The target is the addiction module toxin RelE from an unclassified Candidatus Omnitrophota organism.

Target sequence: MAEYAAYYFQTEGGRAPVEEFINGLDPAAQRKFFFKRSLLEEFGPRLPQPHAKRLEENLYELRFETHAGQIRAFYCFDGKRIILVHAMKKKTQKLPAQEFALAVQRKNTYLAHKG

Starting nanobody sequence: QVQLQESGGGLVQAGGSLRLSCAASGSNFSMDAAGWYRQAPGKEREFVAAIDFDLDTYYADSVKGRFTISRDNAKNTVYLQMNSLKPEDTAVYYCAVHGGGPDGRTYWGQGTQVTVSS

Backbone model:
């Protein structure tokens, strides 16, 4: 029985960018994401490296390797809800500032509008 | 439905070794990830090791270099070789099989006790 549940951030227009990103991956990469998500749902904020890394207050990165390269997915907590706010393929060793800023922006947008 | 049978636990002196086994029935191991988790008295369950369908392995920092996870797909069995055991490794060890699909579930074993004496 998982203690947490993962949800995709939705834009104002109803799009779910992380869900779209995951659906565009090849099947093997999707299976790795679902495995990592199951660990995240079981352990929540206690999920340790190598699976997860804390980036700042209430913002975390889930990492996994695929045959097409490393995937990074960013998430935050709303109680027992895990909100997946951004995902990307690694293109450089360094996390681009724009990708980090987008993850932060979506976290803040979600938390400001929830009730 | 998946059923998991754990074995291999017991009492061992510090510095010793144990090999845990987890046999699964009703699943295709080549399609699922599997792992080992532990819970010591008064503590929360923690991640120990996992192996996925690509045979990639994952370890908690506390066991890296001492524990080795492996699988035998012909026997639908996952193993945890535990070497250089320490008293802090004392816990109930649980096997789990993690679903790989969007609706995947985690199935848990009943647990096996590992006790490491000083």
């Amino acid at each position: 029985m998982a203690e947490y549940a993962a949800y995709y951030f939705q834009t104002e227009g109803g799009r779910a960018p992380v869900e779209e990103f995951i659906n565009g991956l090849d099947p093997a990469a999707q299976r790795k994401f679902f495995f990592k998500r199951s660990l995240l749902e079981e352990f929540g904020p206690r999920l340790p490296q190598p699976h997860a890394k804390r980036l700042e207050e209430n913002l975390y990165e889930l990492r996994f390797e695929t045959h097409a390269g490393q995937i990074r997915a960013f998430y935050c907590f709303d109680g027992k809800r895990i909100i997946l706010v951004h995902a990307m393929k690694k293109k450089t060793q360094k996390l681009p500032a724009q990708e980090f800023a987008l993850a932060v922006q979506r976290k803040n947008t979600y938390l400001a509008h929830k009730g | 439905q998946v059923q998991l049978q754990e074995s291999g636990g017991g009492l061992v002196q510090a510095g010793g070794s144990l090999r845990l086994s987890c046999a699964a029935s009703g699943s295709n191991f080549s399609m699922d990830a599997a792992g080992w988790y532990r819970q010591a008295p008064g503590k929360e369950r923690e991640f120990v090791a996992a192996i996925d369908f690509d045979l990639d392995t994952y370890y908690a920092d506390s066991v890296k270099g001492r524990f080795t996870i492996s699988r035998d797909n012909a026997k639908n069995t996952v193993y945890l070789q535990m070497n250089s055991l320490k008293p802090e490794d004392t816990a109930v060890y649980y096997c789990a099989v993690h679903g790989g699909g969007p609706d995947g579930r985690t199935y848990w074993g009943q647990g096996t006790q590992v006790t490491v004496s000083s």

All structures and binding outcomes here are computed predictions, not measurements.

## Trial 1: D52S, G100L

Relative to the starting design, our first template, D52S with G100L is predicted to bind far worse. In the template, Asp52 in CDR2 forms a salt bridge with target Lys32 and rests against target Phe35, while Gly100 in CDR3 skims the same helix. The variant has no reliable placement. Serine removes a charge and leucine adds bulk, and either could be responsible.

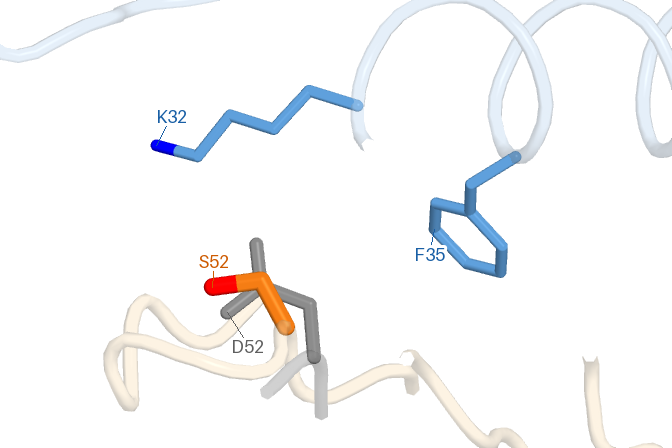
D52S beside target Lys32 and Phe35, with the old side chain gray, the new one orange and target residues blue. Only one of the repeated predictions is pictured each time, with dashes for its possible hydrogen bonds; only those that persist from model to model count as bonds in the text.

## Trial 2: Y58K, G100Y, G101Y

Comparing Y58K, G100Y and G101Y with the template gives a far worse prediction. Binder Tyr58, in CDR2, lies against target Phe35, Lys36, Pro50 and His51. Lysine gives up that ring and would bring a positive charge toward target Lys36, while the new tyrosines may crowd CDR3. These remain guesses, since no dependable complex emerges.

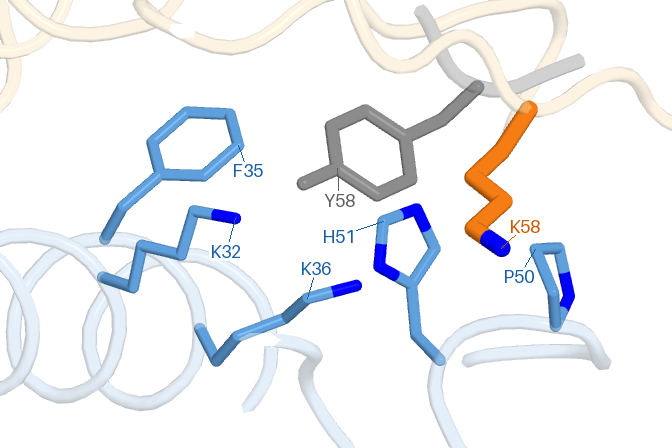
Y58K with target Lys32, Phe35, Lys36, Pro50 and His51.

## Trial 3: A33S, D54L, G101Y

Together, A33S, D54L and G101Y seem to hurt predicted binding. Ser33 in CDR1 keeps alanine's contact with target Phe35. Leu54 in CDR2 still touches target Lys32 but cannot form aspartate's salt bridge. Binder Tyr101 settles on target Phe34, while its neighbor Pro102 loses both that contact and a backbone hydrogen bond to target Arg37. The new ring may gain its contact at the loop's expense.

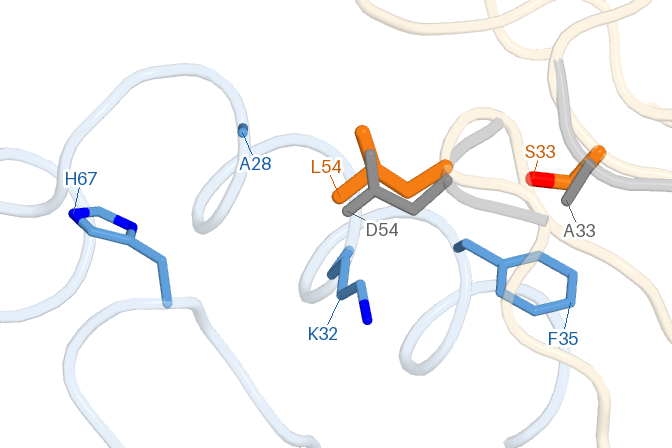
D54L and A33S with target Ala28, Lys32, Phe35 and His67.

## Trial 4: Y58D, G100D

From what the model says, Y58D with G100D likely diminishes binding. Binder Asp58 gains a salt bridge to target Lys36 and still touches Pro50, but lacks tyrosine's contacts with Phe35 and His51. Binder Asp52 also leaves target Phe35, and binder Asp100 only grazes target Arg31. A charge pair may be poor compensation for a broad aromatic surface.

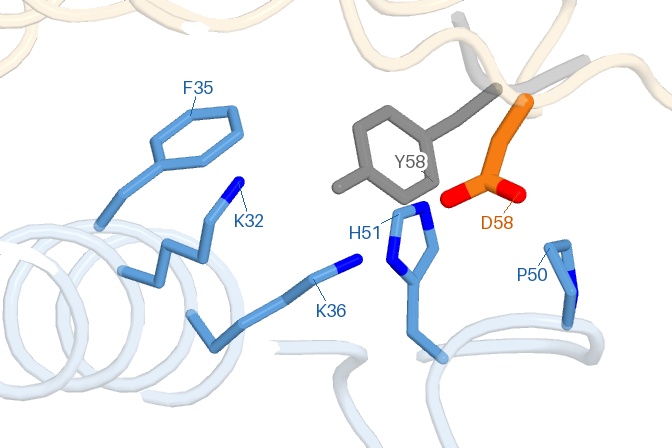
Y58D with target Lys32, Phe35, Lys36, Pro50 and His51.

## Trial 5: D54T, G104S

With D54T and G104S, the modelled binder may well hold the target more tightly, and it becomes the template. Binder Thr54 stays against target Lys32, exchanging the salt bridge for a hydrogen bond. Position 104 in CDR3 has no lasting contact before or after, and framework Phe47 loses touch with target Phe43. The contacts do not explain the gain, and neither edit can be credited alone.

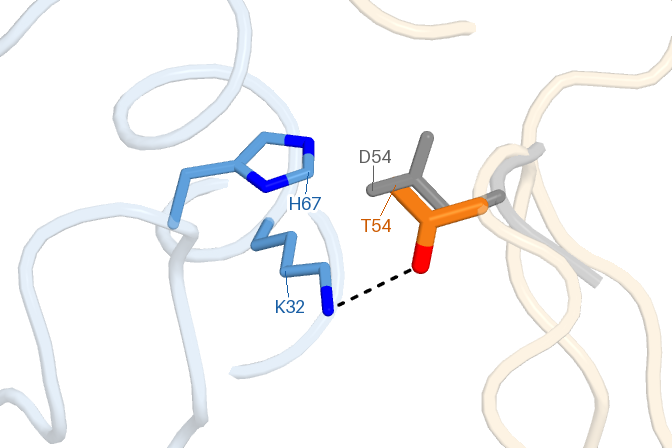
D54T with target Lys32 and His67.

## Trial 6: Y59E, G101Y

Relative to the new template, Y59E with G101Y is expected to bind far worse. Position 59 in CDR2 only brushes target Gln49 and Pro50 with either side chain. Binder Tyr101 finds no stable partner, and Pro102 again loses its hold on target Phe34 and Arg37. Seeing this repeated with G101Y suggests that the loop's shape depends on glycine's flexibility or small size.

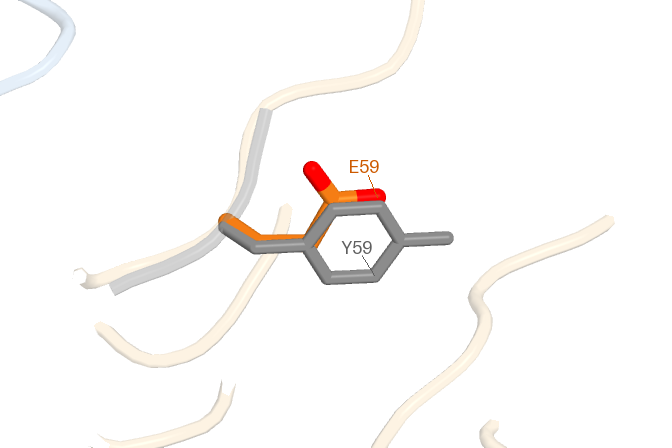
Y59E, with no target residue near enough to draw.

## Trial 7: T54D, L55G, D103N

Set against the template, T54D, L55G and D103N come out worse in the prediction. Binder Asp54 restores the salt bridge with target Lys32 in place of threonine's hydrogen bond. Positions 55 in CDR2 and 103 in CDR3 have no regular target contact in either design, so the contacts leave the decline unexplained.

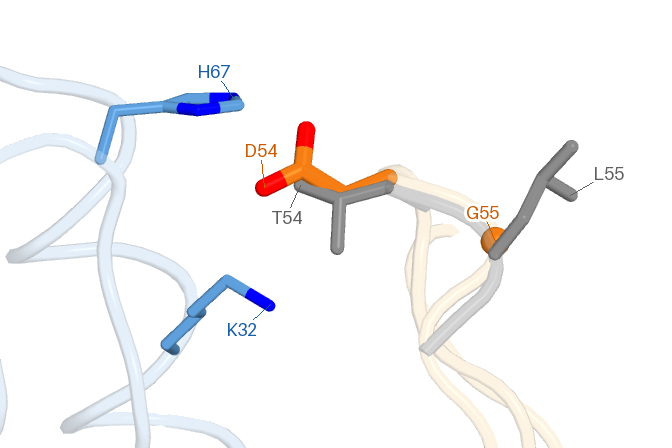
T54D and L55G with target Lys32 and His67.

## Trial 8: A33L, F53Y

A33L with F53Y seems to hurt modelled binding severely. In the template, binder Ala33 meets target Phe35, and Phe53 in CDR2 leans on target Ala28 and Arg31. The variant cannot be placed with confidence. Leucine may be too large for alanine's space, or tyrosine's added hydroxyl may fit poorly against the helix.

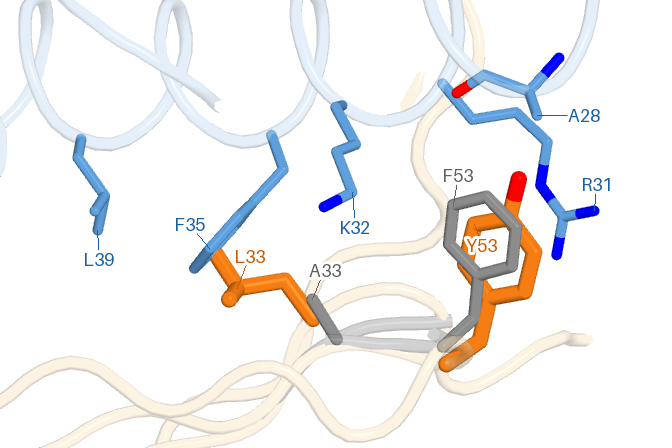
F53Y and A33L laid onto the template's pose, with target Ala28, Arg31, Lys32, Phe35 and Leu39.

## Trial 9: N28D, M31E, T54D

According to the model, the combination of N28D, M31E and T54D likely weakens binding. In CDR1, Asp28 stays out of contact, while Glu31 forms a salt bridge with target Arg31 that methionine could not. However, binder Asp32 loses its own bridge to that arginine, so one partner may simply replace another. Binder Asp54 pairs with target Lys32 without threonine's packing, and binder Phe47 trades target Pro48 for Phe43.

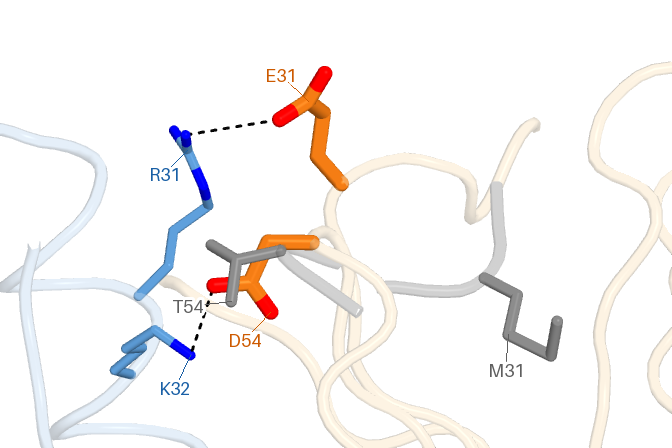
T54D and M31E with target Arg31 and Lys32.

## Trial 10: D52Q, T106S

With D52Q and T106S, the binder is predicted to hold the target less tightly. Binder Gln52 lies against target Lys32 and Phe35, but its neutral amide cannot keep the salt bridge to the lysine. Position 106 in CDR3 just grazes target Ser38 either way. The lost charge is the likelier cause, although it is not tested alone.

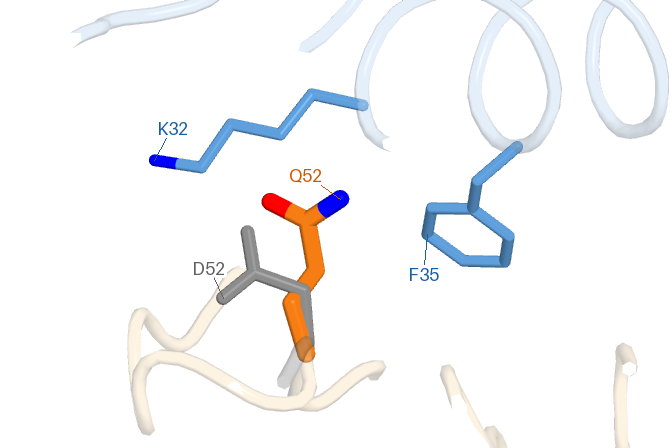
D52Q with target Lys32 and Phe35.

## Trial 11: A33F, Y59T, G100W

Relative to the template, a design with A33F, Y59T and G100W is computed to bind far worse. No trustworthy arrangement is found. Binder Ala33 already reaches target Phe35, and binder Gly100 passes close to target Arg31 and Phe34, so large rings plausibly lack room. Binder Tyr59 has only marginal contacts, leaving threonine's role unclear.

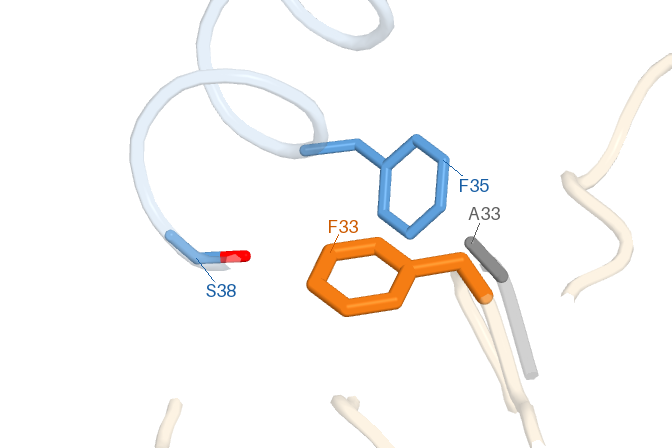
A33F with target Phe35 and Ser38.

## Trial 12: D52G, F53I

The comparison of D52G and F53I with the template predicts much weaker binding. Glycine removes the carboxylate facing target Lys32, and isoleucine replaces the flat ring on target Ala28 and Arg31 with a branched chain. Both could loosen CDR2, but the variant's position is too uncertain to tell.

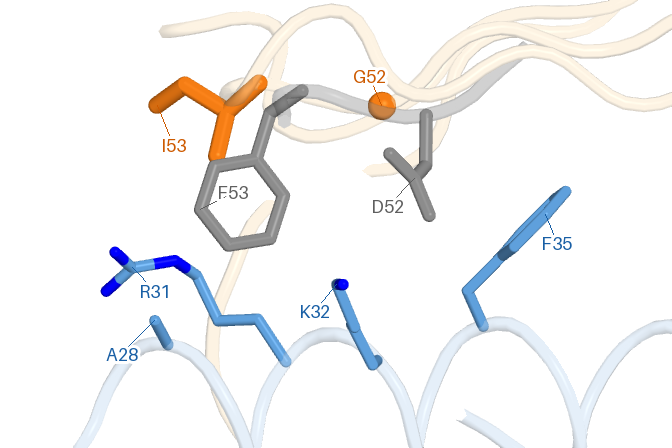
F53I and D52G with target Ala28, Arg31, Lys32 and Phe35.

## Trial 13: D52Y, F53L, Y59D

D52Y, F53L and Y59D together appear to damage predicted binding badly. Binder Tyr52 touches target Lys32 and Phe35 without a salt bridge, while binder Leu53 and Asp59 make no sustained contact.

The whole binder shifts. It gains contacts, including a hydrogen bond from its Tyr58 to the backbone of target Glu65, but loses those from its Arg45 to target Arg46 and its Thr54 to target Lys32. New contacts can evidently accompany a poorer overall fit.

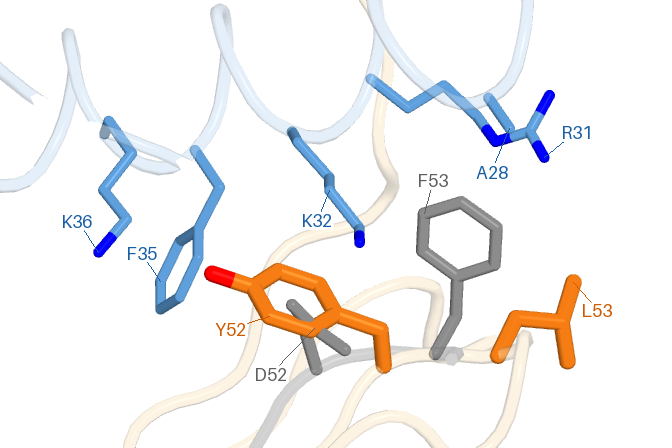
D52Y and F53L with target Ala28, Arg31, Lys32, Phe35 and Lys36.

## Trial 14: D52I, T54W, Y59Q

By the model's account, D52I, T54W and Y59Q likely reduce binding greatly. The template's Asp52 and Thr54 offer target Lys32 a salt bridge and a hydrogen bond. Bulky hydrophobic replacements probably serve that charge poorly, while the edit at position 59 affects only a glancing contact. No reliable complex is available to check this.

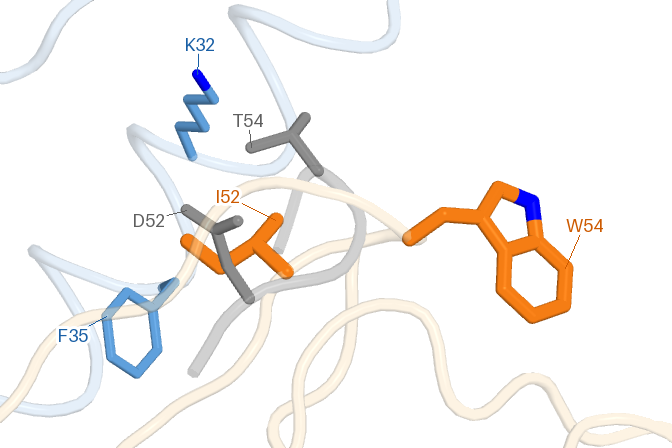
D52I and T54W with target Lys32 and Phe35.

## Trial 15: D52E, Y58R, P102K

With D52E, Y58R and P102K, the binder is expected to grip far more weakly. Its placement is unresolved, so any cause is inferred. Glutamate keeps the charge facing target Lys32 but may be too long. Arginine puts a positive charge near target Lys36, and lysine removes the proline ring that rests on target Phe34.

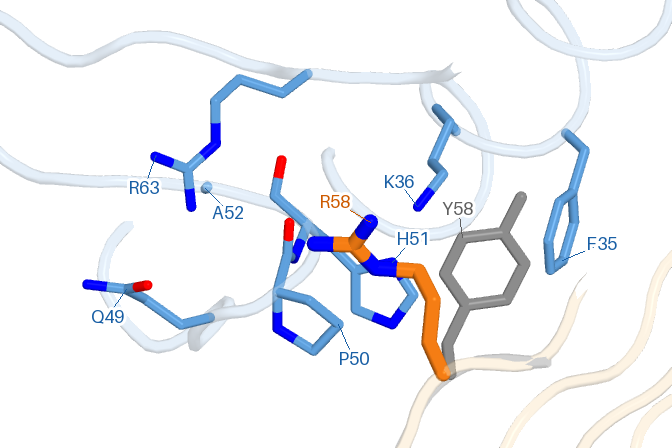
Y58R laid onto the template's pose, with target residues including Phe35, Lys36, Pro50 and His51.

## Trial 16: D32Y, T54D, L55G

Relative to the template, a design with D32Y, T54D and L55G is predicted to bind better, and these edits are kept. Tyr32 in CDR1 gives up aspartate's salt bridge to target Arg31 and makes no persistent contact. Binder Asp54 regains its bridge to target Lys32. Elsewhere, binder Phe47 recovers target Phe43, and binder Phe53 exchanges target Ala28 for Phe35.

Improved aromatic packing may explain the gain. Trial 7 shares T54D and L55G yet fares worse, which hints at an indirect benefit from D32Y. That trial also carries D103N, however, so the comparison isolates neither edit.

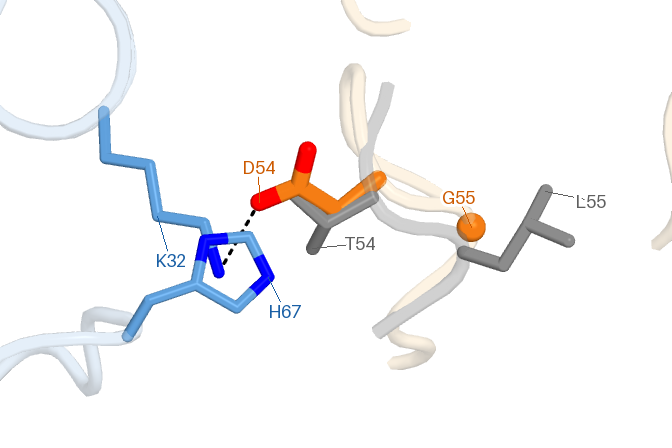
T54D and L55G with target Lys32 and His67.

## The resulting design

Trial 16 gives the best design overall, predicted to bind far better than the start and with a confidently modelled interface. It carries D32Y, L55G and G104S, with position 54 back at aspartate. None of these new residues steadily touches the target, so their effect is presumably indirect.

Final sequence: QVQLQESGGGLVQAGGSLRLSCAASGSNFSMYAAGWYRQAPGKEREFVAAIDFDGDTYYADSVKGRFTISRDNAKNTVYLQMNSLKPEDTAVYYCAVHGGGPDSRTYWGQGTQVTVSS

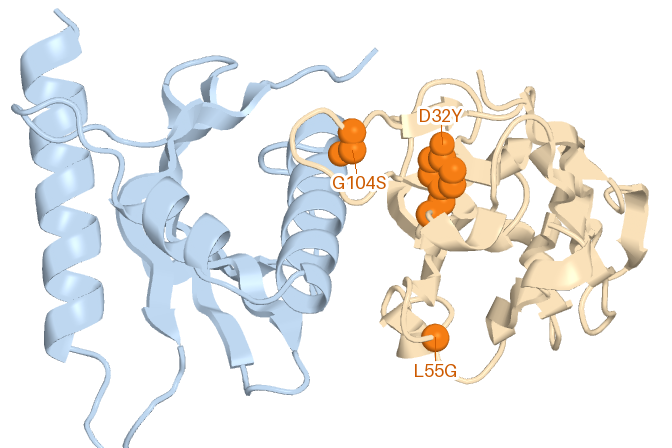
The final complex, with the target pale blue, the binder pale orange and side chains that differ from the start as orange spheres.

## What this target wants

The predictions favor an acidic CDR2 around target Lys32, supplied by binder Asp52, Asp54 and Asp56. A short acid seems preferred at position 52, since every variant replacing it fares worse, though always alongside other edits. Position 54 accepts aspartate or threonine, depending on context.

They also favor close packing around target Phe35, with a small alanine at binder position 33 and aromatic rings at Phe53 and Tyr58. In CDR3, Gly100 and Gly101 appear to let Pro102 reach target Phe34 and Arg37.

Other contacts are never edited, so their preferences are untested. Binder Ala50 and His98 also meet target Phe35, and framework Tyr37 and Phe47 together cover target Leu39, Phe43, Pro48 and His51. Binder Glu44 and Arg45 engage target Arg46, and binder Trp108 rests on target Glu42.

The predictions argue against bulk at binder positions 33, 100 and 101, hydrophobic residues at 52 and 54, and charges in place of Tyr58. They favor keeping the aromatic contacts over trading them for a new salt bridge.